# Editing a Minibinder Against a DsrE Family Protein

The target is a DsrE family protein from Pseudomonadota, and the binder is a 69-residue minibinder.

Target sequence: MFRQSILNRVSSLCAAFMLAASASAPTLAAEGYDKQKVVYHLNEYGPQKQTAVLRNVQNHLNAVGADNIELAVVMHGNGLSLLLYPDSLSETKMKEANADDQMQARIAGLKQQGVAFKICANTLKGRNVEMDDLYDADDADIVPSGVAEIAKLQAQGYTYLKP

Starting binder sequence: GLPLDDAVIAALLARFKAMSLDELADYLVERYGGSRDEARAFVAPRLDDPDEFQEVDFYMLQAVVAEQQ

A model of the two together, with the target as the first chain:
Amino acid sequence: MFRQSILNRVSSLCAAFMLAASASAPTLAAEGYDKQKVVYHLNEYGPQKQTAVLRNVQNHLNAVGADNIELAVVMHGNGLSLLLYPDSLSETKMKEANADDQMQARIAGLKQQGVAFKICANTLKGRNVEMDDLYDADDADIVPSGVAEIAKLQAQGYTYLKP
Amino acid sequence: GLPLDDAVIAALLARFKAMSLDELADYLVERYGGSRDEARAFVAPRLDDPDEFQEVDFYMLQAVVAEQQ
Repeated sequence: MFRQSILNRVSSLCAAFMLAASASAPTLAAEGYDKQKVVYHLNEYGPQKQTAVLRNVQNHLNAVGADNIELAVVMHGNGLSLLLYPDSLSETKMKEANADDQMQARIAGLKQQGVAFKICANTLKGRNVEMDDLYDADDADIVPSGVAEIAKLQAQGYTYLKP
Repeated sequence: GLPLDDAVIAALLARFKAMSLDELADYLVERYGGSRDEARAFVAPRLDDPDEFQEVDFYMLQAVVAEQQ
């Protein structure tokens, strides 16, 4: 039914997977990598885990060059705790609120380098989180569904990463 | 095949919400393997909360993305 109909519509795109033969671009010492588009999936609690993800993002920017990458971090579910102010925790259904001063500084530094932080609207509603509860959140950061945004970005050529 | 634009993704999400527990579980087993009981155990507790259902939506959408590549 649904599954077979969708499979029939998209199966012809799988034949376009003959991309590797022309990937003979020279390796340049200063740049190291071709231009990249990447999406990081953040859906877990744990300030140490979240810090490690943001360090991975920073290392990725350092290796590729911030002007040579389109990098988005998509937060949904428990991952929204990355932006949640500790003083707002009790007003929400979240179990953690990890946006202390140090985490805020990490986020700000990554934003200055062009990293987009995308917020799942379903999580805001489901976890009773208001925009004012979140560090440096704008309405433009809100996407209707975090997981749908990931799929949309992948269809636009973004590589999916979940460290 | 159709590109995964906003309209196609919205239609897919609507279809996933309309699918029964067994339909979702069968699709996940077909694409990812494992037992039907394991797939049911993953889906069933997430059916009634849109935020929790996103975990099901993720794997459903990833299967579609994989077929485009």

The structures and binding effects described here are all computed, not measured, and experiments could disagree with them.

1. Trial 1 took the starting design as the working design and made two edits, E30I on helix 2 and F58Y on helix 4. The thing to know about this pair is that it is predicted to weaken the interaction with the target, by a wide margin. Residue 30 touched nothing on the target before or after. Phe58 had packed on the target's His41, Val147 and Tyr160; Tyr58 kept the first two and hydrogen-bonded to Tyr160. Binder Gln54 also lost its hydrogen bond to Ser145. Perhaps the added hydroxyl suits this largely aromatic and greasy contact poorly, but the pairing leaves that open. Neither edit was kept.

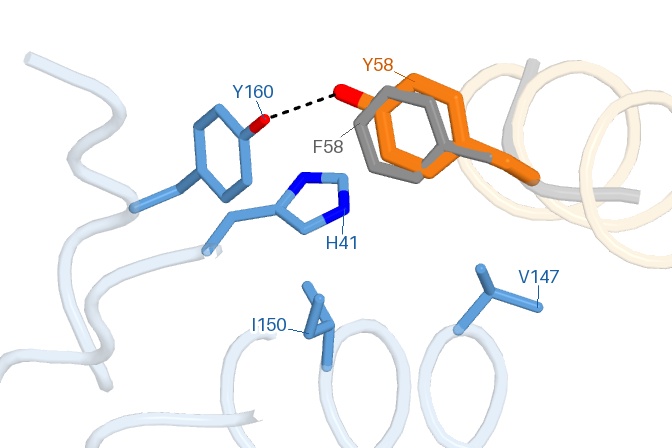
Close-up of F58Y, with the old side chain in gray, the new one in orange and the target's His41, Val147, Ile150 and Tyr160 in blue. In every panel, a dashed line is a polar contact in that particular model; some don't hold up in repeat predictions, and the text doesn't count them.

2. Trial 2 tested L12M and R15F, both on helix 1. The affinity conferred by the two together is predicted to trail that of the working design by a large amount. Neither Leu12 nor Arg15 had a steady contact with the target, and the variant's predicted pose was too uncertain to read new ones. The contacts therefore do not explain the loss. R15F does swap a positive charge for a greasy ring, a drastic change in character. The working design stayed as it was.

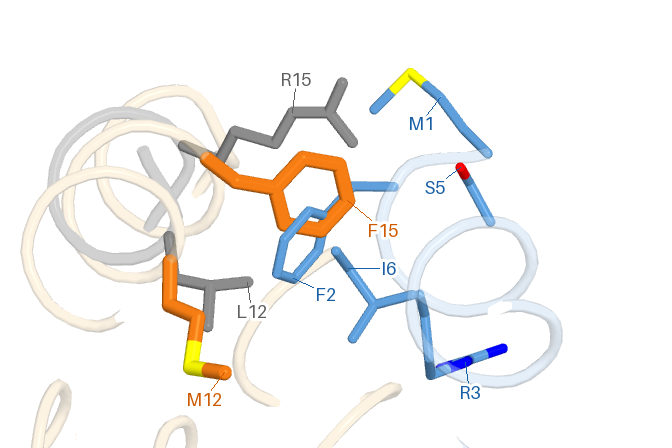
Close-up of R15F and L12M, the variant laid onto the earlier design's pose, with the target's Met1, Phe2, Arg3, Ser5 and Ile6.

3. Trial 3 combined Q54D and F58Y, one turn apart on helix 4. Against the working design, the pair likely loses on binding, according to the model. Gln54 had hydrogen-bonded to the target's Ser145 and the backbone of Gly146 while packing on Val147. Asp54 gave these up for a hydrogen bond to Asn122. Tyr58 again bonded to Tyr160, and also reached Val10. A likely reason is that the shorter Asp side chain could not span the same set of partners, though F58Y may share the blame. Both edits were dropped.

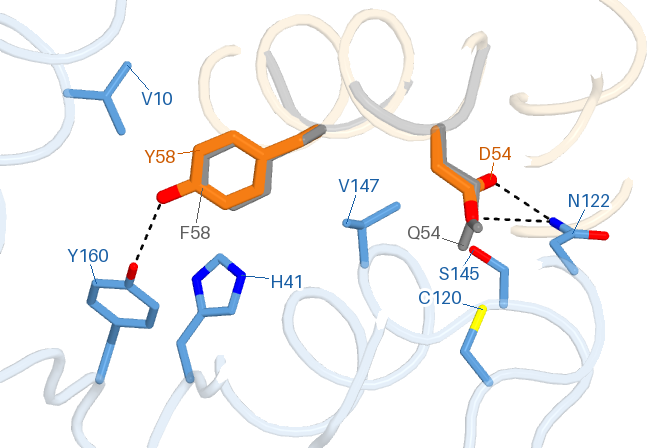
Close-up of Q54D and F58Y, the old binder laid onto the new pose, with the target's Val10, His41, Cys120, Asn122, Ser145, Val147 and Tyr160.

4. Trial 4 made D6E on helix 1 and F53R on helix 4. Basically, this pair pushes predicted binding upward. Asp6 had formed a salt bridge with the target's Lys152; Glu6 kept it and also packed along that lysine, plausibly because its side chain is longer. Residue 53 had no steady target contact as Phe or as Arg. The whole pose shifted too, with binder Ile9 gaining Ala151 and Gln54 gaining His76, so the credit cannot be divided. Both edits were carried forward into the working design.

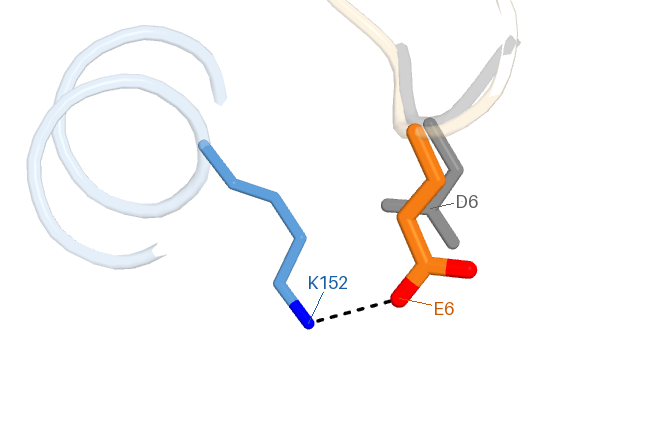
Close-up of D6E, the old binder laid onto the new pose, with the target's Lys152.

5. Trial 5 tried F42H on helix 3 and Q62N on helix 4. Scored the double variant; predicted verdict: strongly detrimental. Phe42 had packed on the target's Ile6, whereas His42 lay against Phe2. Gln62 had hydrogen-bonded to Gln154, but Asn62 lost that bond and packed on Val10 instead. Asn carries the same amide group on a shorter side chain, which may be why it no longer met Gln154. The new contacts evidently did not compensate. Neither edit was kept.

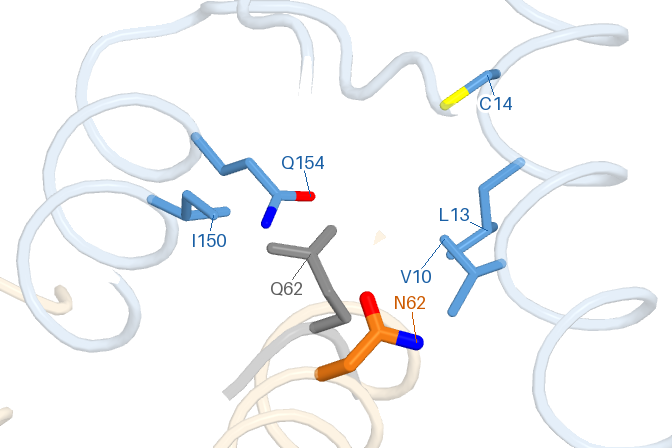
Close-up of Q62N, with the target's Val10, Leu13, Cys14, Ile150 and Gln154.

6. Trial 6 brought in E38P on helix 3 and L61Q on helix 4. The thing to know about the combination is that it is predicted to weaken the interaction with the target severely. Glu38 had only grazed the target's Ser5, while Leu61 packed on Val147 and Ala151. No trustworthy pose emerged for the variant, so its contacts cannot be compared. A polar Gln where a greasy side chain met greasy neighbours is one probable cause; a proline placed within a helix is another. The working design was unchanged.

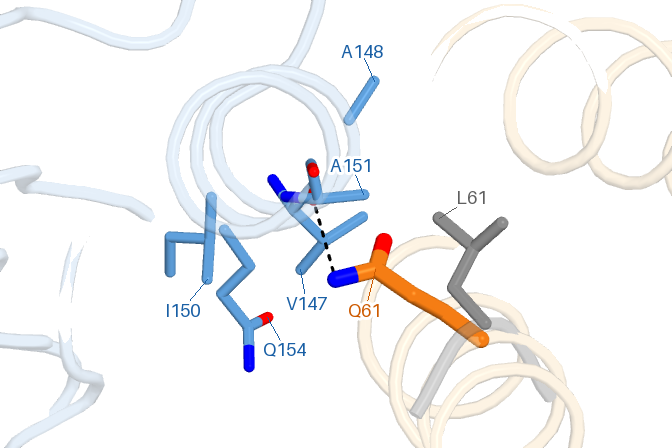
Close-up of L61Q, with the target's Val147, Ala148, Ile150, Ala151 and Gln154.

7. Trial 7 introduced F42M on helix 3 and Q54E on helix 4. The affinity conferred by these edits is predicted to exceed that of the working design. Met42 lost the contact Phe42 had made with the target's Ile6. Glu54 kept the hydrogen bonds to Ser145 and to the backbone of Gly146 and Val147, and added one to Asn122 along with packing on Cys120. Nearby, binder Pro50 gained Lys125 and Asp51 gained the backbone of Gly77, while Glu52 lost a salt bridge with Arg127. The richer polar network around Glu54 probably helped, but F42M was not tested apart from it. Both edits joined the working design.

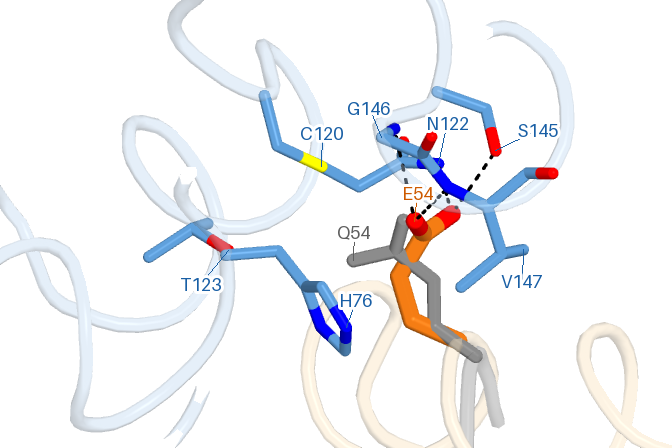
Close-up of Q54E, with the target's His76, Cys120, Asn122, Thr123, Ser145, Gly146 and Val147.

8. Trial 8 paired I9W on helix 1 with E54S on helix 4. Against the working design, the pair likely loses on binding, and heavily, in the model's estimate. Trp9 kept the target's Ala151 and Lys152 but exchanged Ala148 for Ala155. Ser54 kept only its packing on Val147, losing every hydrogen bond Glu54 had made, and binder Pro50 let go of Asn122 and Lys125. Serine is probably too short to replace Glu here, though the bulky Trp may also have done harm. Both edits were discarded.

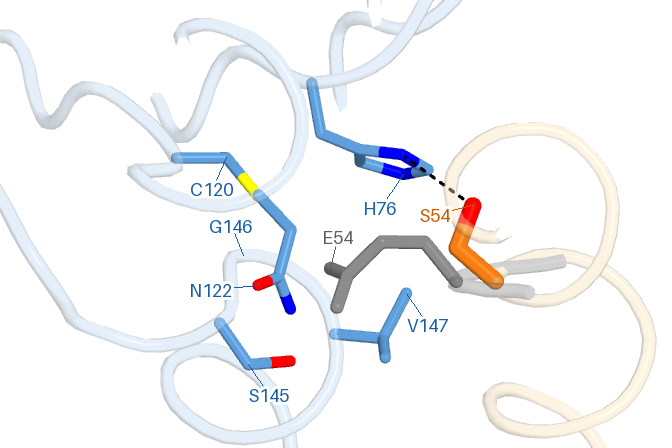
Close-up of E54S, with the target's His76, Cys120, Asn122, Ser145, Gly146 and Val147.

9. Trial 9 changed I9M on helix 1 and F58I on helix 4. Basically, the two push predicted binding sharply downward. Ile9 had packed on the target's Ala148, Ala151 and Lys152, and Phe58 on His41, Val147 and Tyr160. The variant's pose could not be trusted, so what became of those contacts is unknown. Ile is greasy like Phe but lacks an aromatic ring, which may matter beside His41 and Tyr160. The working design kept Ile9 and Phe58.

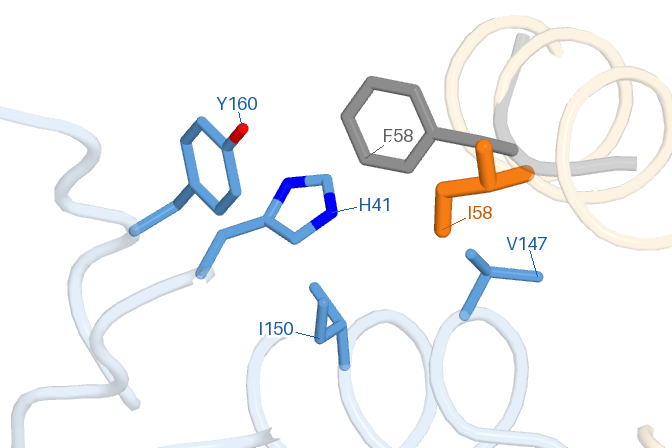
Close-up of F58I, the variant laid onto the earlier design's pose, with the target's His41, Val147, Ile150 and Tyr160.

10. Trial 10 tested D49E, in the loop before helix 4, and E54K on that helix. Scored the variant; predicted verdict: detrimental, by a large margin. Asp49 had come only marginally near the target's Gly126, whereas Glu54 held the hydrogen-bond network with Asn122, Ser145 and the backbone of Gly146 and Val147. No dependable pose was available for the variant. Reversing the charge at such a well-connected position is a plausible reason for the loss. Neither edit was adopted.

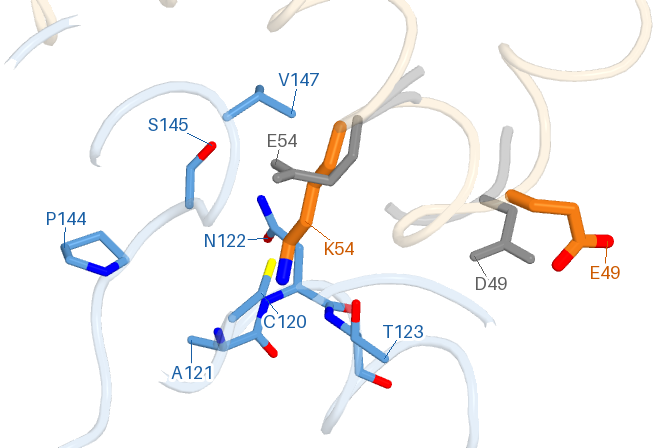
Close-up of E54K and D49E, the variant laid onto the earlier design's pose, with the target's Cys120, Ala121, Asn122, Thr123, Pro144, Ser145 and Val147.

11. Trial 11 put F58N and Q62A together on helix 4. The thing to know about them is that they are predicted to weaken the interaction with the target greatly. Phe58 had supplied aromatic packing against the target's His41, Val147 and Tyr160, and Gln62 a hydrogen bond to Gln154. The pose was again unreliable, but Asn is small and polar where Phe was large and greasy, and Ala cannot make a side-chain hydrogen bond. Either loss could contribute. The working design held.

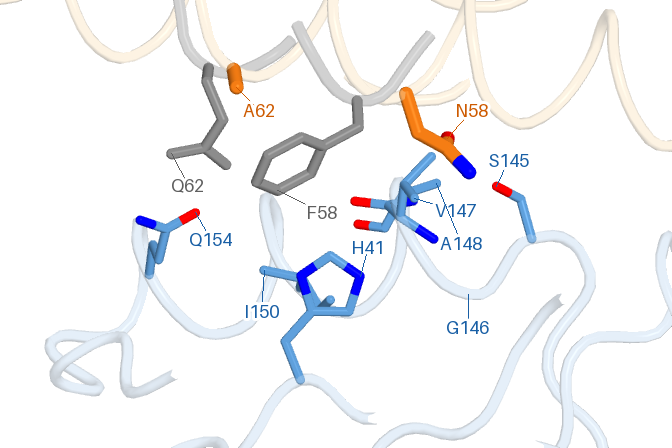
Close-up of F58N and Q62A, the variant laid onto the earlier design's pose, with the target's His41, Ser145, Gly146, Val147, Ala148, Ile150 and Gln154.

12. Trial 12 made D51T and F58M, both on helix 4. The affinity conferred by this pair is predicted to trail that of the working design by far. Asp51 had formed a salt bridge with the target's Arg127 and hydrogen bonds to Thr123 and the backbone of Gly77. Thr51 kept its packing on Thr123 and Arg127, but its one hydrogen bond went to the backbone of Asn122. Met58 touched the same three residues as Phe58. Losing the negative charge facing Arg127 is a likely factor, even though binder Glu52 picked up a salt bridge there. Both edits were dropped.

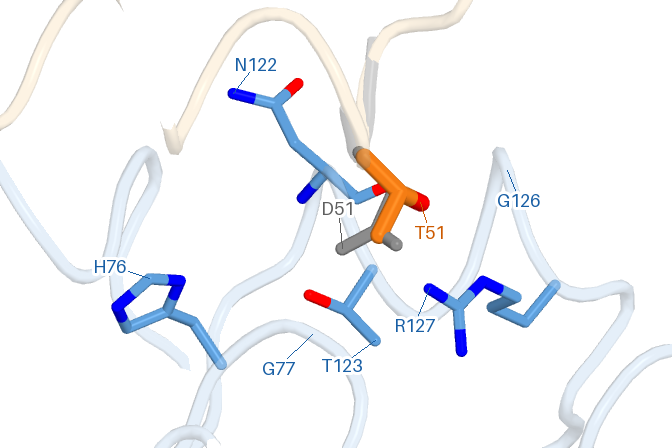
Close-up of D51T, with the target's His76, Gly77, Asn122, Thr123, Gly126 and Arg127.

13. Trial 13 joined E54D and V65L on helix 4. Against the working design, the pair likely loses on binding, by the model's reckoning. Asp54 kept hydrogen bonds to the target's Asn122 and Ser145 but lost those to the backbone of Gly146 and Val147. Leu65 packed on Ala151 and Gln154 just as Val65 had. The shorter acid is thus the likelier culprit, though this is not proof, since contacts elsewhere also fell away. Glu54 and Val65 remained.

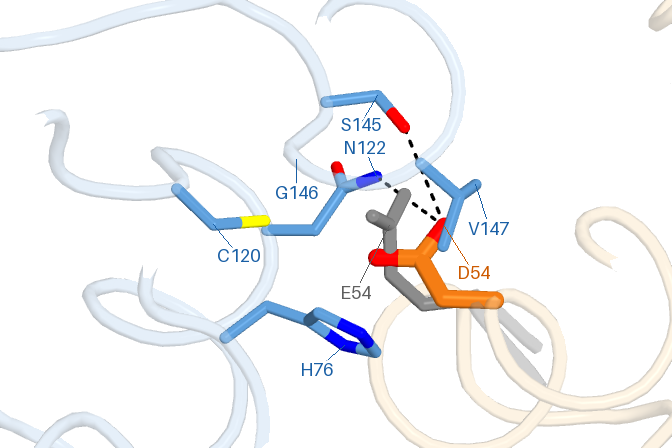
Close-up of E54D, with the target's His76, Cys120, Asn122, Ser145, Gly146 and Val147.

14. Trial 14 exchanged acid for acid twice on helix 4, with D51E and E54D. Basically, the swap pushes predicted binding well downward. Glu51 kept the salt bridge with the target's Arg127 but lost its hydrogen bonds to Thr123 and the backbone of Gly77. Asp54 kept only the hydrogen bond to Asn122. The pose also shifted. Charge was preserved at both positions, so side-chain length probably matters. The working design did not change.

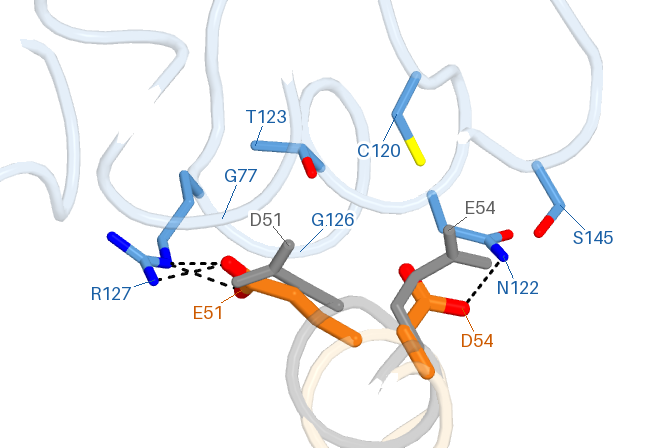
Close-up of E54D and D51E, with the target's Gly77, Cys120, Asn122, Thr123, Gly126, Arg127 and Ser145.

15. Trial 15 tried D49N in the loop before helix 4 and Q62L on the helix. Scored the variant; predicted verdict: highly detrimental. Asp49 had scarcely met the target's Gly126, while Gln62 had hydrogen-bonded to Gln154. The variant's pose was not reliable enough to show what replaced them. Leu cannot form that side-chain hydrogen bond, which may account for part of the loss. Neither edit was retained.

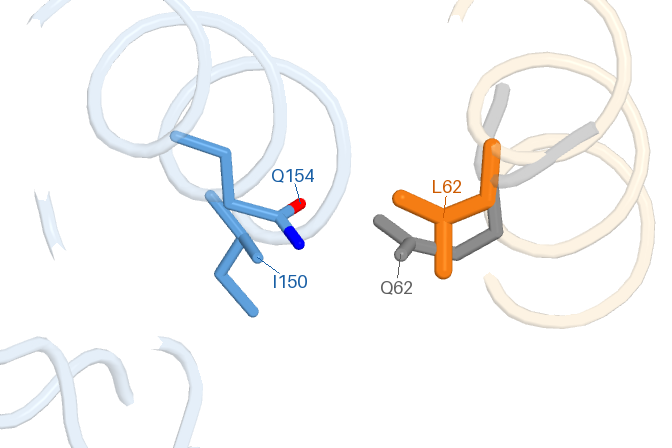
Close-up of Q62L, the variant laid onto the earlier design's pose, with the target's Ile150 and Gln154.

16. Trial 16 placed P50D and E54D near the start of helix 4. The thing to know about this pair is that it is predicted to weaken the interaction with the target. Pro50 had packed on the target's Asn122 and Lys125; Asp50 kept only Asn122. Asp54 held Asn122 and Ser145 but again lost its bonds to the backbone of Gly146 and Val147. The shorter side chain at 54 offers a reasonable explanation, with P50D a possible contributor. Both edits were set aside.

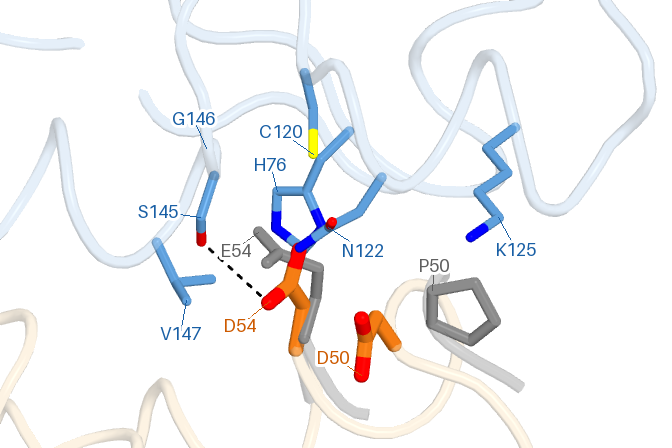
Close-up of E54D and P50D, with the target's His76, Cys120, Asn122, Lys125, Ser145, Gly146 and Val147.

17. Trial 17 set E54L and F58P on helix 4. The affinity conferred by the two is predicted to trail that of the working design by a wide gap. Glu54 had carried the polar network and Phe58 the aromatic packing. No credible pose was found for the variant. Leu cannot make Glu's hydrogen bonds, and proline tends to disrupt a helix, so both edits are suspects. The working design was left intact.

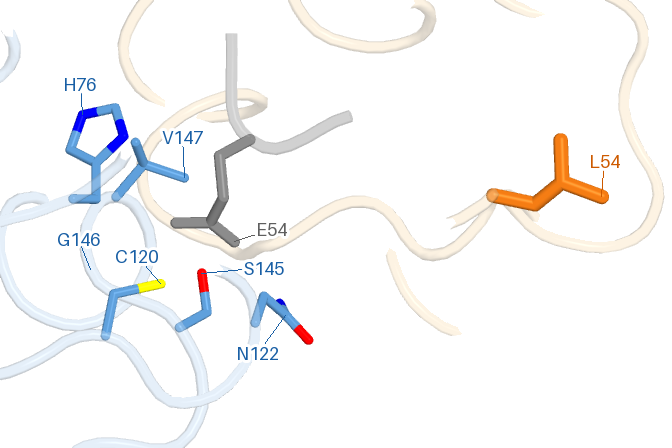
Close-up of E54L, the variant laid onto the earlier design's pose, with the target's His76, Cys120, Asn122, Ser145, Gly146 and Val147.

The best design overall is the one from trial 7, carrying D6E, F42M, F53R and Q54E. It is predicted to bind far better than the starting design.

Final binder sequence: GLPLDEAVIAALLARFKAMSLDELADYLVERYGGSRDEARAMVAPRLDDPDEREEVDFYMLQAVVAEQQ

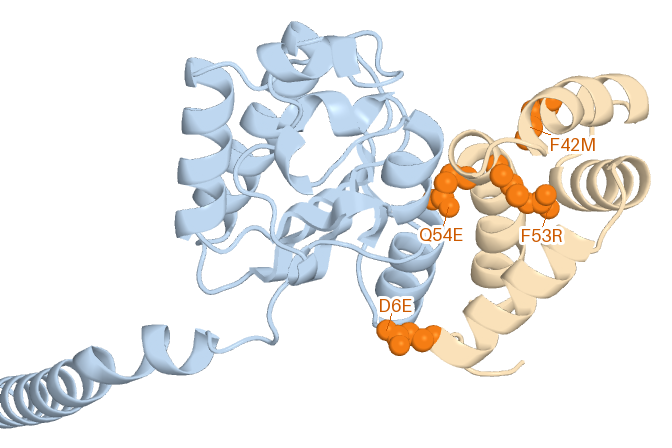
The whole final complex, with the target in pale blue, the binder in pale orange and the side chains that differ from the start as orange spheres.

What does this target want from a binder? The predictions favor a helix that combines acidic and greasy side chains, supported by a second helix. Every trial changed two residues, so each lesson about a single position is tentative.

At position 54, they favor Glu, which reaches the target's Asn122, Ser145 and the backbone of Gly146 and Val147. Asp, Ser, Lys and Leu all appeared in losing pairs. At 51, Asp suits Arg127, Thr123 and the backbone of Gly77; neither Thr nor the longer Glu kept all of those contacts. At 6, an acid pairs with Lys152, and Glu came in with a winning pair.

At 58, Phe is favored against His41, Val147 and Tyr160. Tyr, Ile, Asn, Met and Pro all featured in losses, and Met did so while keeping the same contacts, so contacts alone do not settle the matter. Greasy side chains also fit at 9 and 61, facing the helix that holds Ala148 and Ala151. At 62, Gln bonds to Gln154, and Asn, Ala and Leu all came with large losses.

The things to avoid, then, are shortening or reversing the acid at 54, removing the charge at 51, placing polar residues at 58 or 61, and putting proline within the binding helix. Positions 42 and 53 changed in winning pairs without gaining target contacts, so their own contributions remain unknown.